Q: The target is a DUF2171 domain-containing protein from Cyanophyceae: MNVSQIKEHLPVYAEGPGGLEGASDTHIGNIDSVEGGNYVKLTKNNAPDGQHHWFPISWVRAVDERAVYLNKTVDEVAKELLNEQPAGV

The starting binder is a nanobody: EVQLVESGGGVVQPGGSLRLSCAASGFEVGLNAMYWYRQAAGIERELIASINLRGITKYVDSVKGRFTISRDNSENTMYLQMNSLRAEDTGLYYCTAHTMVADMDRGLQGADYWGQGTLVTVSS

Predicted starting complex, target first:
């Protein structure tokens, strides 16, 4: 994937539980910025708890003009999202 | 908080039509996959229709061609237009979504949300 495609405001989706044709995409937040080339920051305005969160860019499975898609499930995202800005960024 | 509220159910004759509404709050309808289920008496809840984040719709064979799922993002509402209704369509209709939420005790987590259901009765 091309990191420059990860644009501010894009919605971000994790792999959710299945639907009629398998797993559905579940919204987890929106892009605020890419930080330090290694992490992606999510907006607080679109967060369920009103706080910024971060994830490693390696979680990105795909990006298109509509969204960022992760290679993580909702449960993995909920467990592993960072609640503070990562060190060195 | 996430809430889903169904409405539009009622009593209708065979061949008739109803439009169900699913009003959502706490998340954006246009950015999530959403689903319609129904439950007839003595039967397990049945998934009948879905709409994904890209607006692609899917249906089970028993309703295909008769039911149409849609959404109105400005009203944050999903719809189910039901045409050519039959007696076997009688049941309690639920809308549902899966999303990520914050829990004061457990932090972030995935959750399924269901409405209370709206009753559709097709009888002569």
């Amino acid at each position: 994937m091309n990191v420059s495609q990860i644009k501010e405001h894009l919605p971000v989706y994790a792999e959710g539980p299945g639907g009629l044709e398998g797993a559905s995409d579940t919204h987890i937040g929106n892009i605020d910025s890419v930080e330090g080339g290694n992490y992606v920051k999510l907006t607080k305005n679109n967060a369920p708890d009103g706080q910024h969160h971060w994830f490693p860019i390696s979680w990105v499975r795909a990006v298109d003009e509509r969204a960022v898609y992760l290679n993580k499930t909702v449960d993995e995202v909920a467990k592993e999202l960072l609640n503070e800005q990562p060190a060195g960024v | 908080e996430v809430q889903l509220v169904e409405s539009g159910g009622g009593v209708v004759q065979p061949g008739g039509s109803l439009r169900l509404s699913c009003a959502a709050s706490g998340f954006e309808v246009g950015l999530n996959a959403m689903y319609w289920y129904r439950q007839a008496a003595g039967i397990e809840r049945e998934l009948i229709a879905s709409i994904n984040l890209r607006g692609i719709t899917k249906y089970v064979d028993s309703v295909k061609g008769r039911f149409t799922i849609s959404r109105d993002n400005s009203e944050n509402t999903m719809y189910l237009q039901m045409n050519s209704l039959r007696a076997e369509d009688t049941g309690l209709y639920y809308c549902t979504a899966h999303t990520m939420v914050a829990d004061m005790d457990r932090g972030l987590q995935g959750a399924d949300y269901w409405g209370q259901g709206t009753l559709v009765t097709v009888s002569s």

Where do they meet?

A: The nanobody's three CDR loops and a little framework cover target strands bearing Tyr13, Pro17 and Ile28, loops around Leu20 and Pro48, and a helix bearing Val74, Val77 and Ala78. Numbering is sequential along each chain, not by an antibody scheme. Every structure, gain, loss and tie here is computed rather than measured. Each design mutates the best binder so far, the working design, and is compared with it.

Q: What do N32T and M100Q do together?

A: The design ranks lower than the start. In CDR1, Asn32 only grazes the target's His27, while Met100 in CDR3 lies against the target's Ile28, Val74, Val77 and Ala78. Polar glutamine probably suits that greasy patch poorly, but the mutant cannot be placed reliably, so its contacts are unknown.

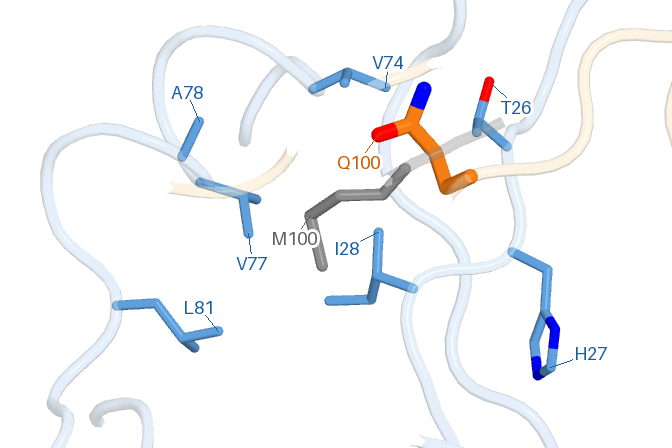
M100Q, with the old side chain gray, the new one orange, and target residues including Ile28, Val74 and Ala78 blue. These views use one predicted model apiece and draw its polar contacts as dashes; the text goes by what most predictions agree on, which may be fewer bonds.

Q: And M100F alone?

A: It ranks higher and becomes the working design. Phe100 keeps methionine's partners and adds the target's Pro48 and Leu81. A broad, rigid ring seems to fill this hydrophobic patch better than a flexible chain.

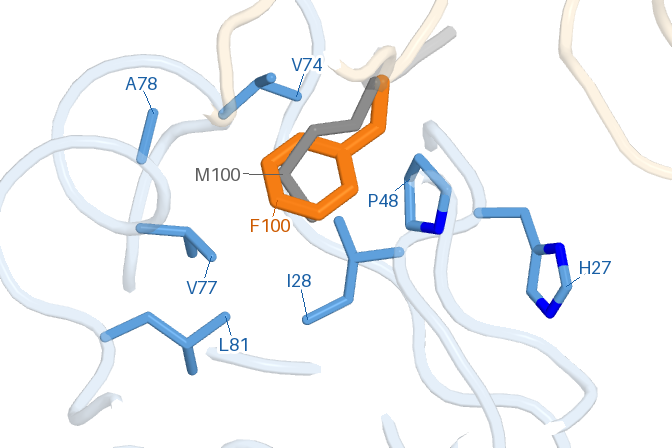
M100F among the target's Ile28, Pro48, Val74 and Leu81.

Q: What about S50G and N52S in CDR2?

A: The pair underperforms in silico. Both original residues only skim the target, at Leu20 and Ala23 respectively. Ser52 settles against Ala23 and Gly50 stays marginal, but the binder's Arg54 loses its salt bridge to the target's Asp64. Smaller residues may support the loop less well.

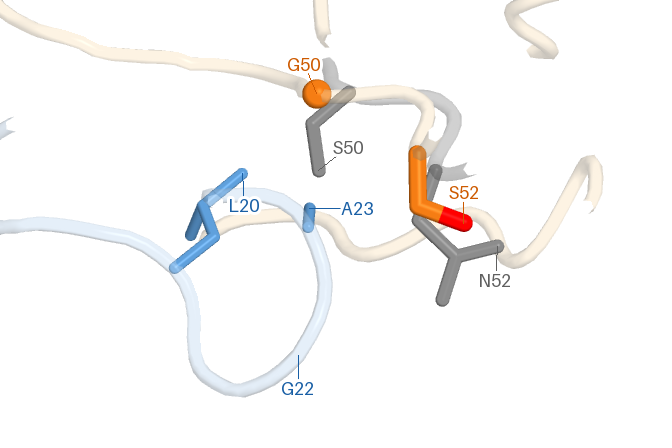
N52S and S50G beside the target's Leu20, Gly22 and Ala23.

Q: How does L53V with H98Y fare?

A: It scores far above the working design, and both mutations carry forward. Val53 in CDR2 meets the target's Tyr13 and Asp25, as leucine does. In CDR3, His98 rests on the target's Pro17, whereas Tyr98 also reaches Gly16 and Val74. The binder's Leu31 gains the target's Pro11, though its Asn32 loses a hydrogen bond to the target's His27 backbone. Tyrosine's reach is a plausible cause, but neither mutation is isolated.

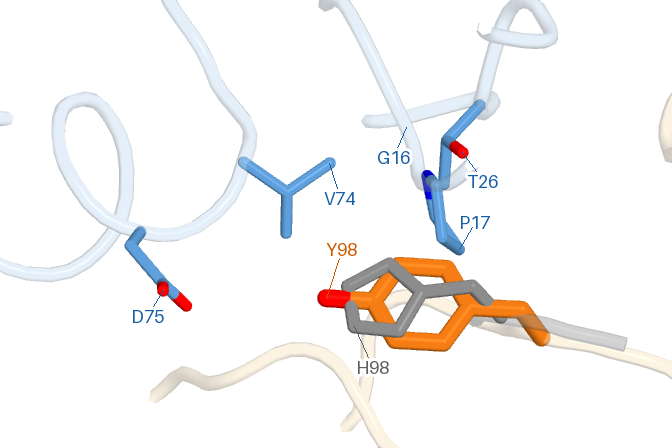
H98Y with the target's Gly16, Pro17 and Val74.

Q: What happens with L31D and F100W?

A: That design ranks lower. Leu31 in CDR1 lies on the target's Pro11 and His27, while aspartate merely brushes Tyr13 and His27. Trp100 hydrogen-bonds to the target's Ile28 backbone but lets go of Leu81. New backbone hydrogen bonds form elsewhere, so the cost may lie in lost nonpolar packing or the bulkier ring.

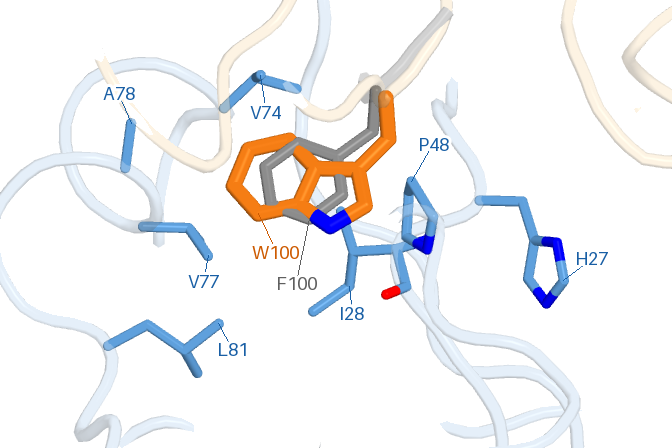
F100W near the target's Ile28, Pro48 and Leu81.

Q: Does Q109R change anything?

A: It ranks about level, and the working design stays. Glutamine and arginine at this CDR3 position both just graze the target's Val74 and Ala78, and the added charge finds no partner.

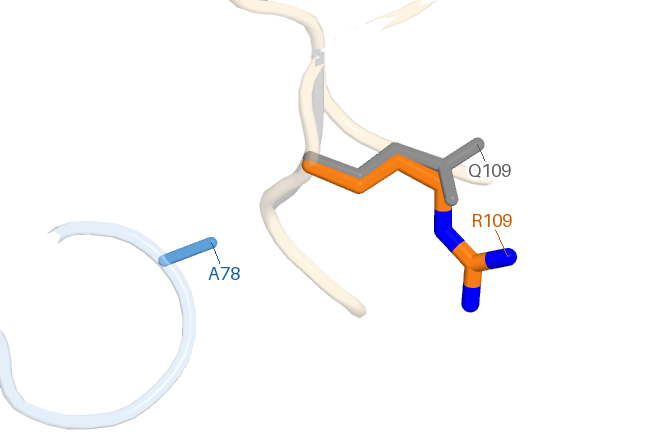
Q109R beside the target's Ala78.

Q: What of Y98I with G110V, both in CDR3?

A: This design scores far below the working design. Ile98 keeps the target's Pro17 but loses Gly16 and Val74. Val110 presses on the target's Val74 and Asp75, where glycine makes little contact, and CDR1 rearranges its contacts, with Leu31 losing its packing. A short, branched side chain apparently cannot span what tyrosine does, though valine may also contribute.

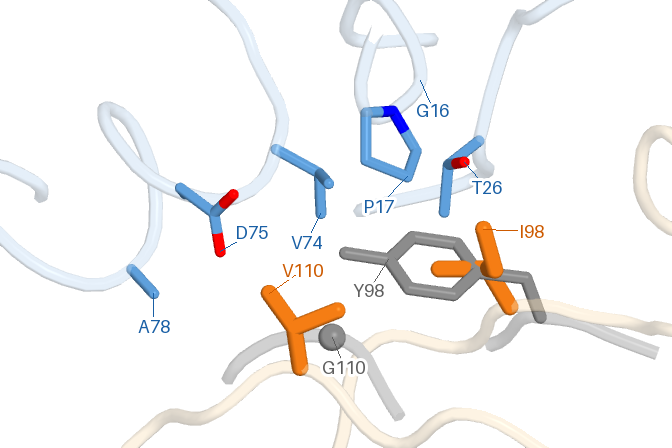
Y98I and G110V with the target's Pro17, Val74 and Asp75.

Q: And if Y98I comes with L31Y instead?

A: It also ranks far lower. Tyr31 stays on the target's His27 and adds a backbone hydrogen bond to it, but leaves Pro11. Ile98 again lacks the target's Gly16 and Val74, despite a backbone hydrogen bond to Thr26. Suspicion falls on the shared mutation, Y98I.

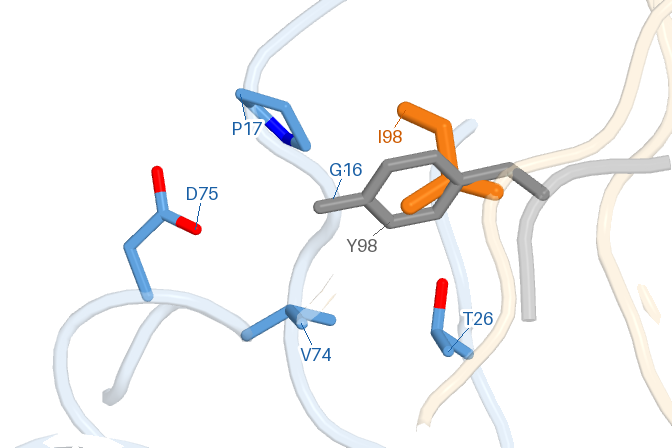
Y98I near the target's Gly16, Pro17, Thr26 and Val74.

Q: How do K58S and F100L do?

A: They underperform in silico by a wide margin. Lys58 in CDR2 lies along the target's Leu20 and acidic Glu21, while serine reaches only Leu20. Leu100 gives up the target's Val77 and Leu81. Both replacements cover less surface, which may outweigh a new hydrogen bond from the binder's Tyr98 to the target's Asp75.

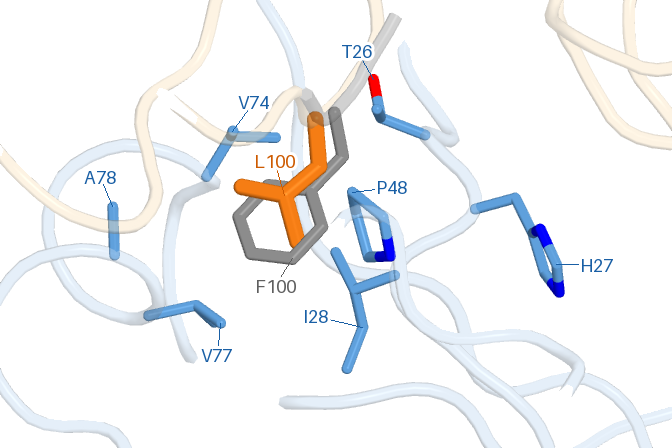
F100L among the target's Ile28, Pro48, Val74 and Val77.

Q: What comes of L31F plus A102F?

A: The design roughly ties, and neither mutation is kept. Phe31 takes over leucine's contacts with the target's Pro11 and His27. In CDR3, Phe102 meets the target's Pro48 and Asp49, just as alanine does. The rings fit but find no new partners.

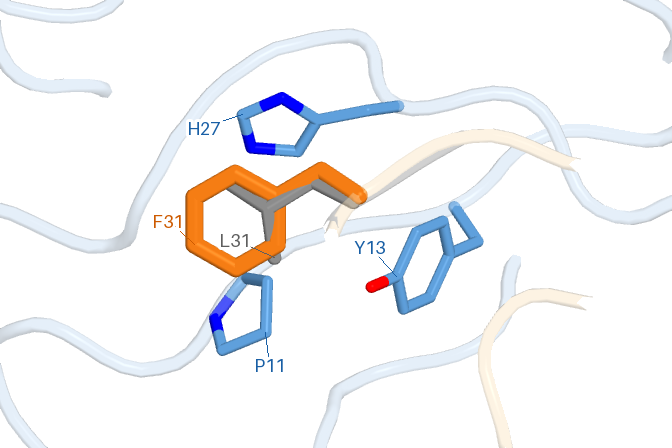
L31F with the target's Pro11, Tyr13 and His27.

Q: And N32H with T99H?

A: Together they score below the working design. Position 32 in CDR1 and position 99 in CDR3 remain at the fringe, near the target's His27 and Thr26. The harm may be indirect, since the binder's Leu31 comes away from the target's Pro11 and His27.

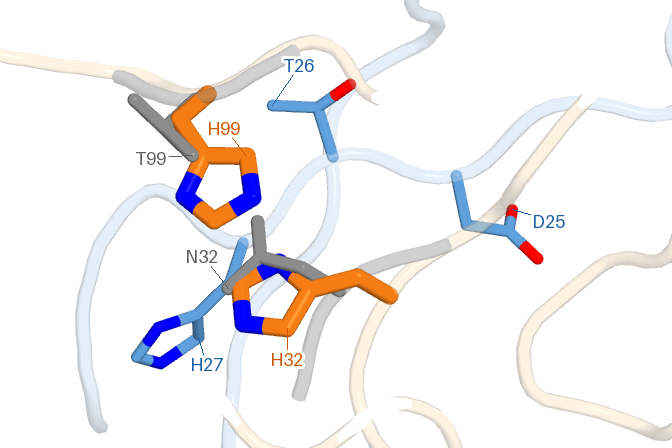
N32H and T99H beside the target's Asp25, Thr26 and His27.

Q: Where does R54F with A102L land?

A: It ranks lower. Arg54 in CDR2 forms a salt bridge with the target's Asp64 and a hydrogen bond with Tyr69, though it sits near the target's positive Arg66. Phenylalanine lies against Arg66 and Tyr69 but makes neither bond, while Leu102 keeps alanine's contacts. Those polar bonds seem worth more than relief from charge repulsion.

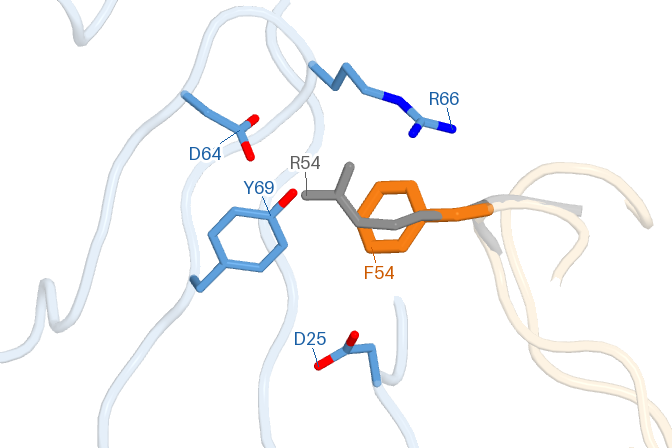
R54F with the target's Asp64, Arg66 and Tyr69.

Q: What does L108H do by itself?

A: It underperforms in silico. Leu108 in CDR3 nestles among the target's Pro48, Asp49, His53 and Ala78. Histidine keeps Ala78 but otherwise turns to the target's Leu81 and hydrogen-bonds to Asn83. Neighboring contacts shift, and the binder's Phe100 loses the target's Pro48. Nonpolar leucine appears to seat this loop better.

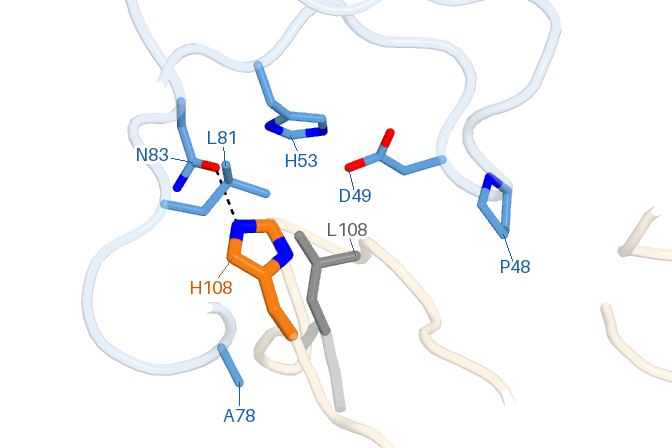
L108H among the target's Pro48, His53, Leu81 and Asn83.

Q: How about L31Y and Y98W?

A: The pair ranks far lower. Tyr31 preserves packing on the target's Pro11 and His27 and adds a hydrogen bond to its Asn30. Trp98 stays on the target's Pro17 but trades Gly16 and Val74 for Thor26. This suggests that a large aromatic ring is not enough at 98, and that its placement matters.

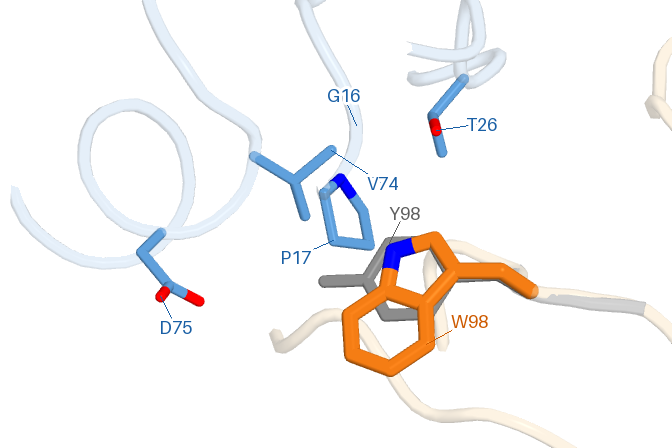
Y98W near the target's Pro17, Thr26 and Val74.

Q: What follows from R54V and F100Y?

A: The design scores below the working design. Val54 touches the target's Arg66 but forfeits the bonds to Asp64 and Tyr69. Tyr100 keeps phenylalanine's partners except the target's Leu81, and brings a hydroxyl to a nonpolar patch. Either mutation could be responsible.

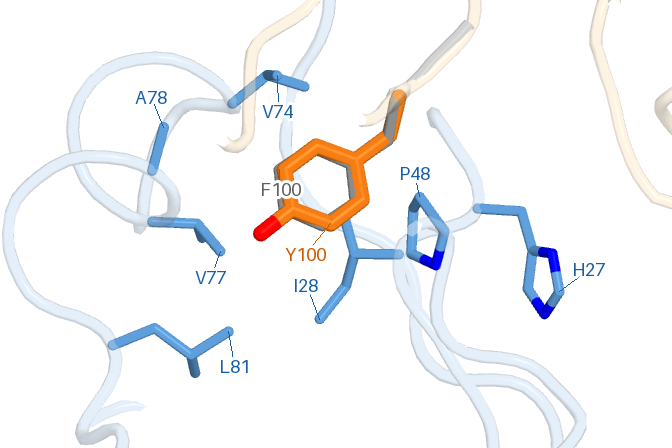
F100Y with the target's Ile28, Val77 and Leu81.

Q: And Y35G with F100L?

A: That combination ranks lower. Tyr35 in CDR1 rests on the target's Gly19 and hydrogen-bonds to Ser24, while glycine holds no lasting contact. Leu100 retains the target's Ile28 and Pro48 but loses the helix and Leu81. Both losses plausibly contribute.

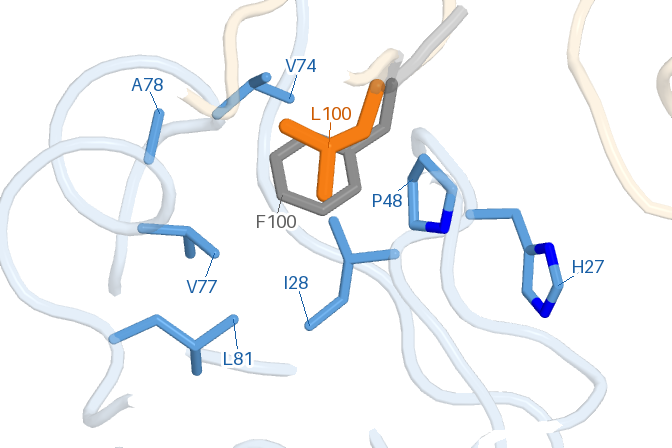
F100L beside the target's Ile28, Pro48, Val74 and Ala78.

Q: What is the effect of S50K with G110Y?

A: It scores far below the working design. Both positions go from marginal to close contact: Lys50 lies on the target's Leu20 and hydrogen-bonds to the backbone there and at Gly22, while Tyr110 covers the target's Val74 and Asp75. However, the binder's Tyr98, Leu31 and Tyr35 lose the target's Val74, Pro11 and Gly19, respectively. The added bulk may displace more useful packing.

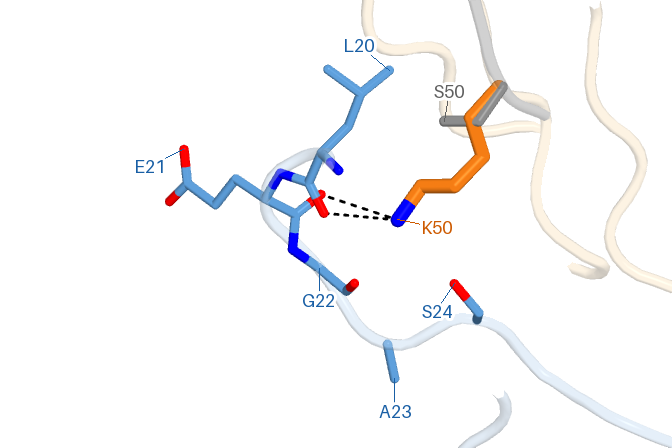
S50K, with the old binder laid onto the new pose, near the target's Leu20, Glu21 and Gly22.

Q: How do T99L and Q109Y compare?

A: They outperform the working design in silico, and both are kept. Leu99 only skims the target's Thr26, as threonine does. Tyr109 grazes the target's Ala78, where glutamine also brushes Val74, and the binder's Tyr35 loses the target's Gly19. These contacts do not explain the gain.

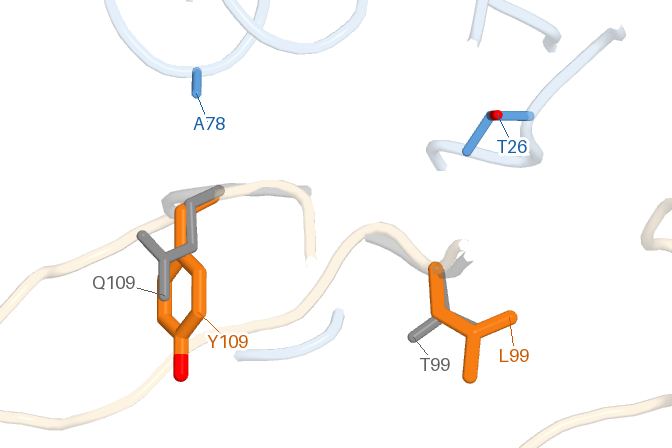
Q109Y and T99L with the target's Thr26 and Ala78.

Q: Which design is best overall?

A: That one, carrying L53V, H98Y, T99L, M100F and Q109Y. It ranks far higher than the start, and its interface is predicted with confidence. Its sequence is: EVQLVESGGGVVQPGGSLRLSCAASGFEVGLNAMYWYRQAAGIERELIASINVRGITKYVDSVKGRFTISRDNSENTMYLQMNSLRAEDTGLYYCTAYLFVADMDRGLYGADYWGQGTLVTVSS

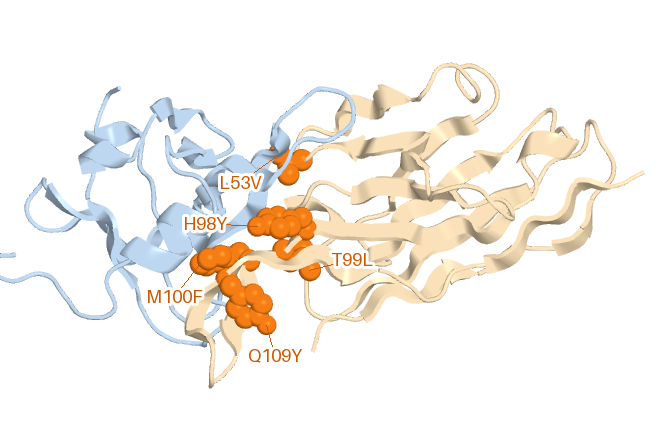
The whole final complex, with the target pale blue, the binder pale orange and side chains that differ from the start as orange spheres.

Q: What does this target want from a binder?

A: The predictions favor well-fitted hydrophobic packing from CDR3. They prefer phenylalanine at 100, against the target's Ile28, Pro48 and helix, and leucine at 108, beside the target's Pro48 and His53. Single mutations support both. Paired mutations point to tyrosine at 98, spanning the target's Pro17 and Val74.

Around that core, they favor a nonpolar side chain at binder position 31, Tyr35 bonding to the target's Ser24, Arg54 pairing with the target's Asp64, and Lys58 along the target's Leu20 and Glu21. The binder's Val53, Leu99 and Tyr109 belong to improving pairs, with their separate contributions unknown.

The predictions disfavor designs that replace the binder's Tyr98 or Phe100, even with larger rings, that put histidine at 108, that remove Arg54's polar bonds, or that add bulk at Gly110. New contacts tend not to help when they cost the existing packing.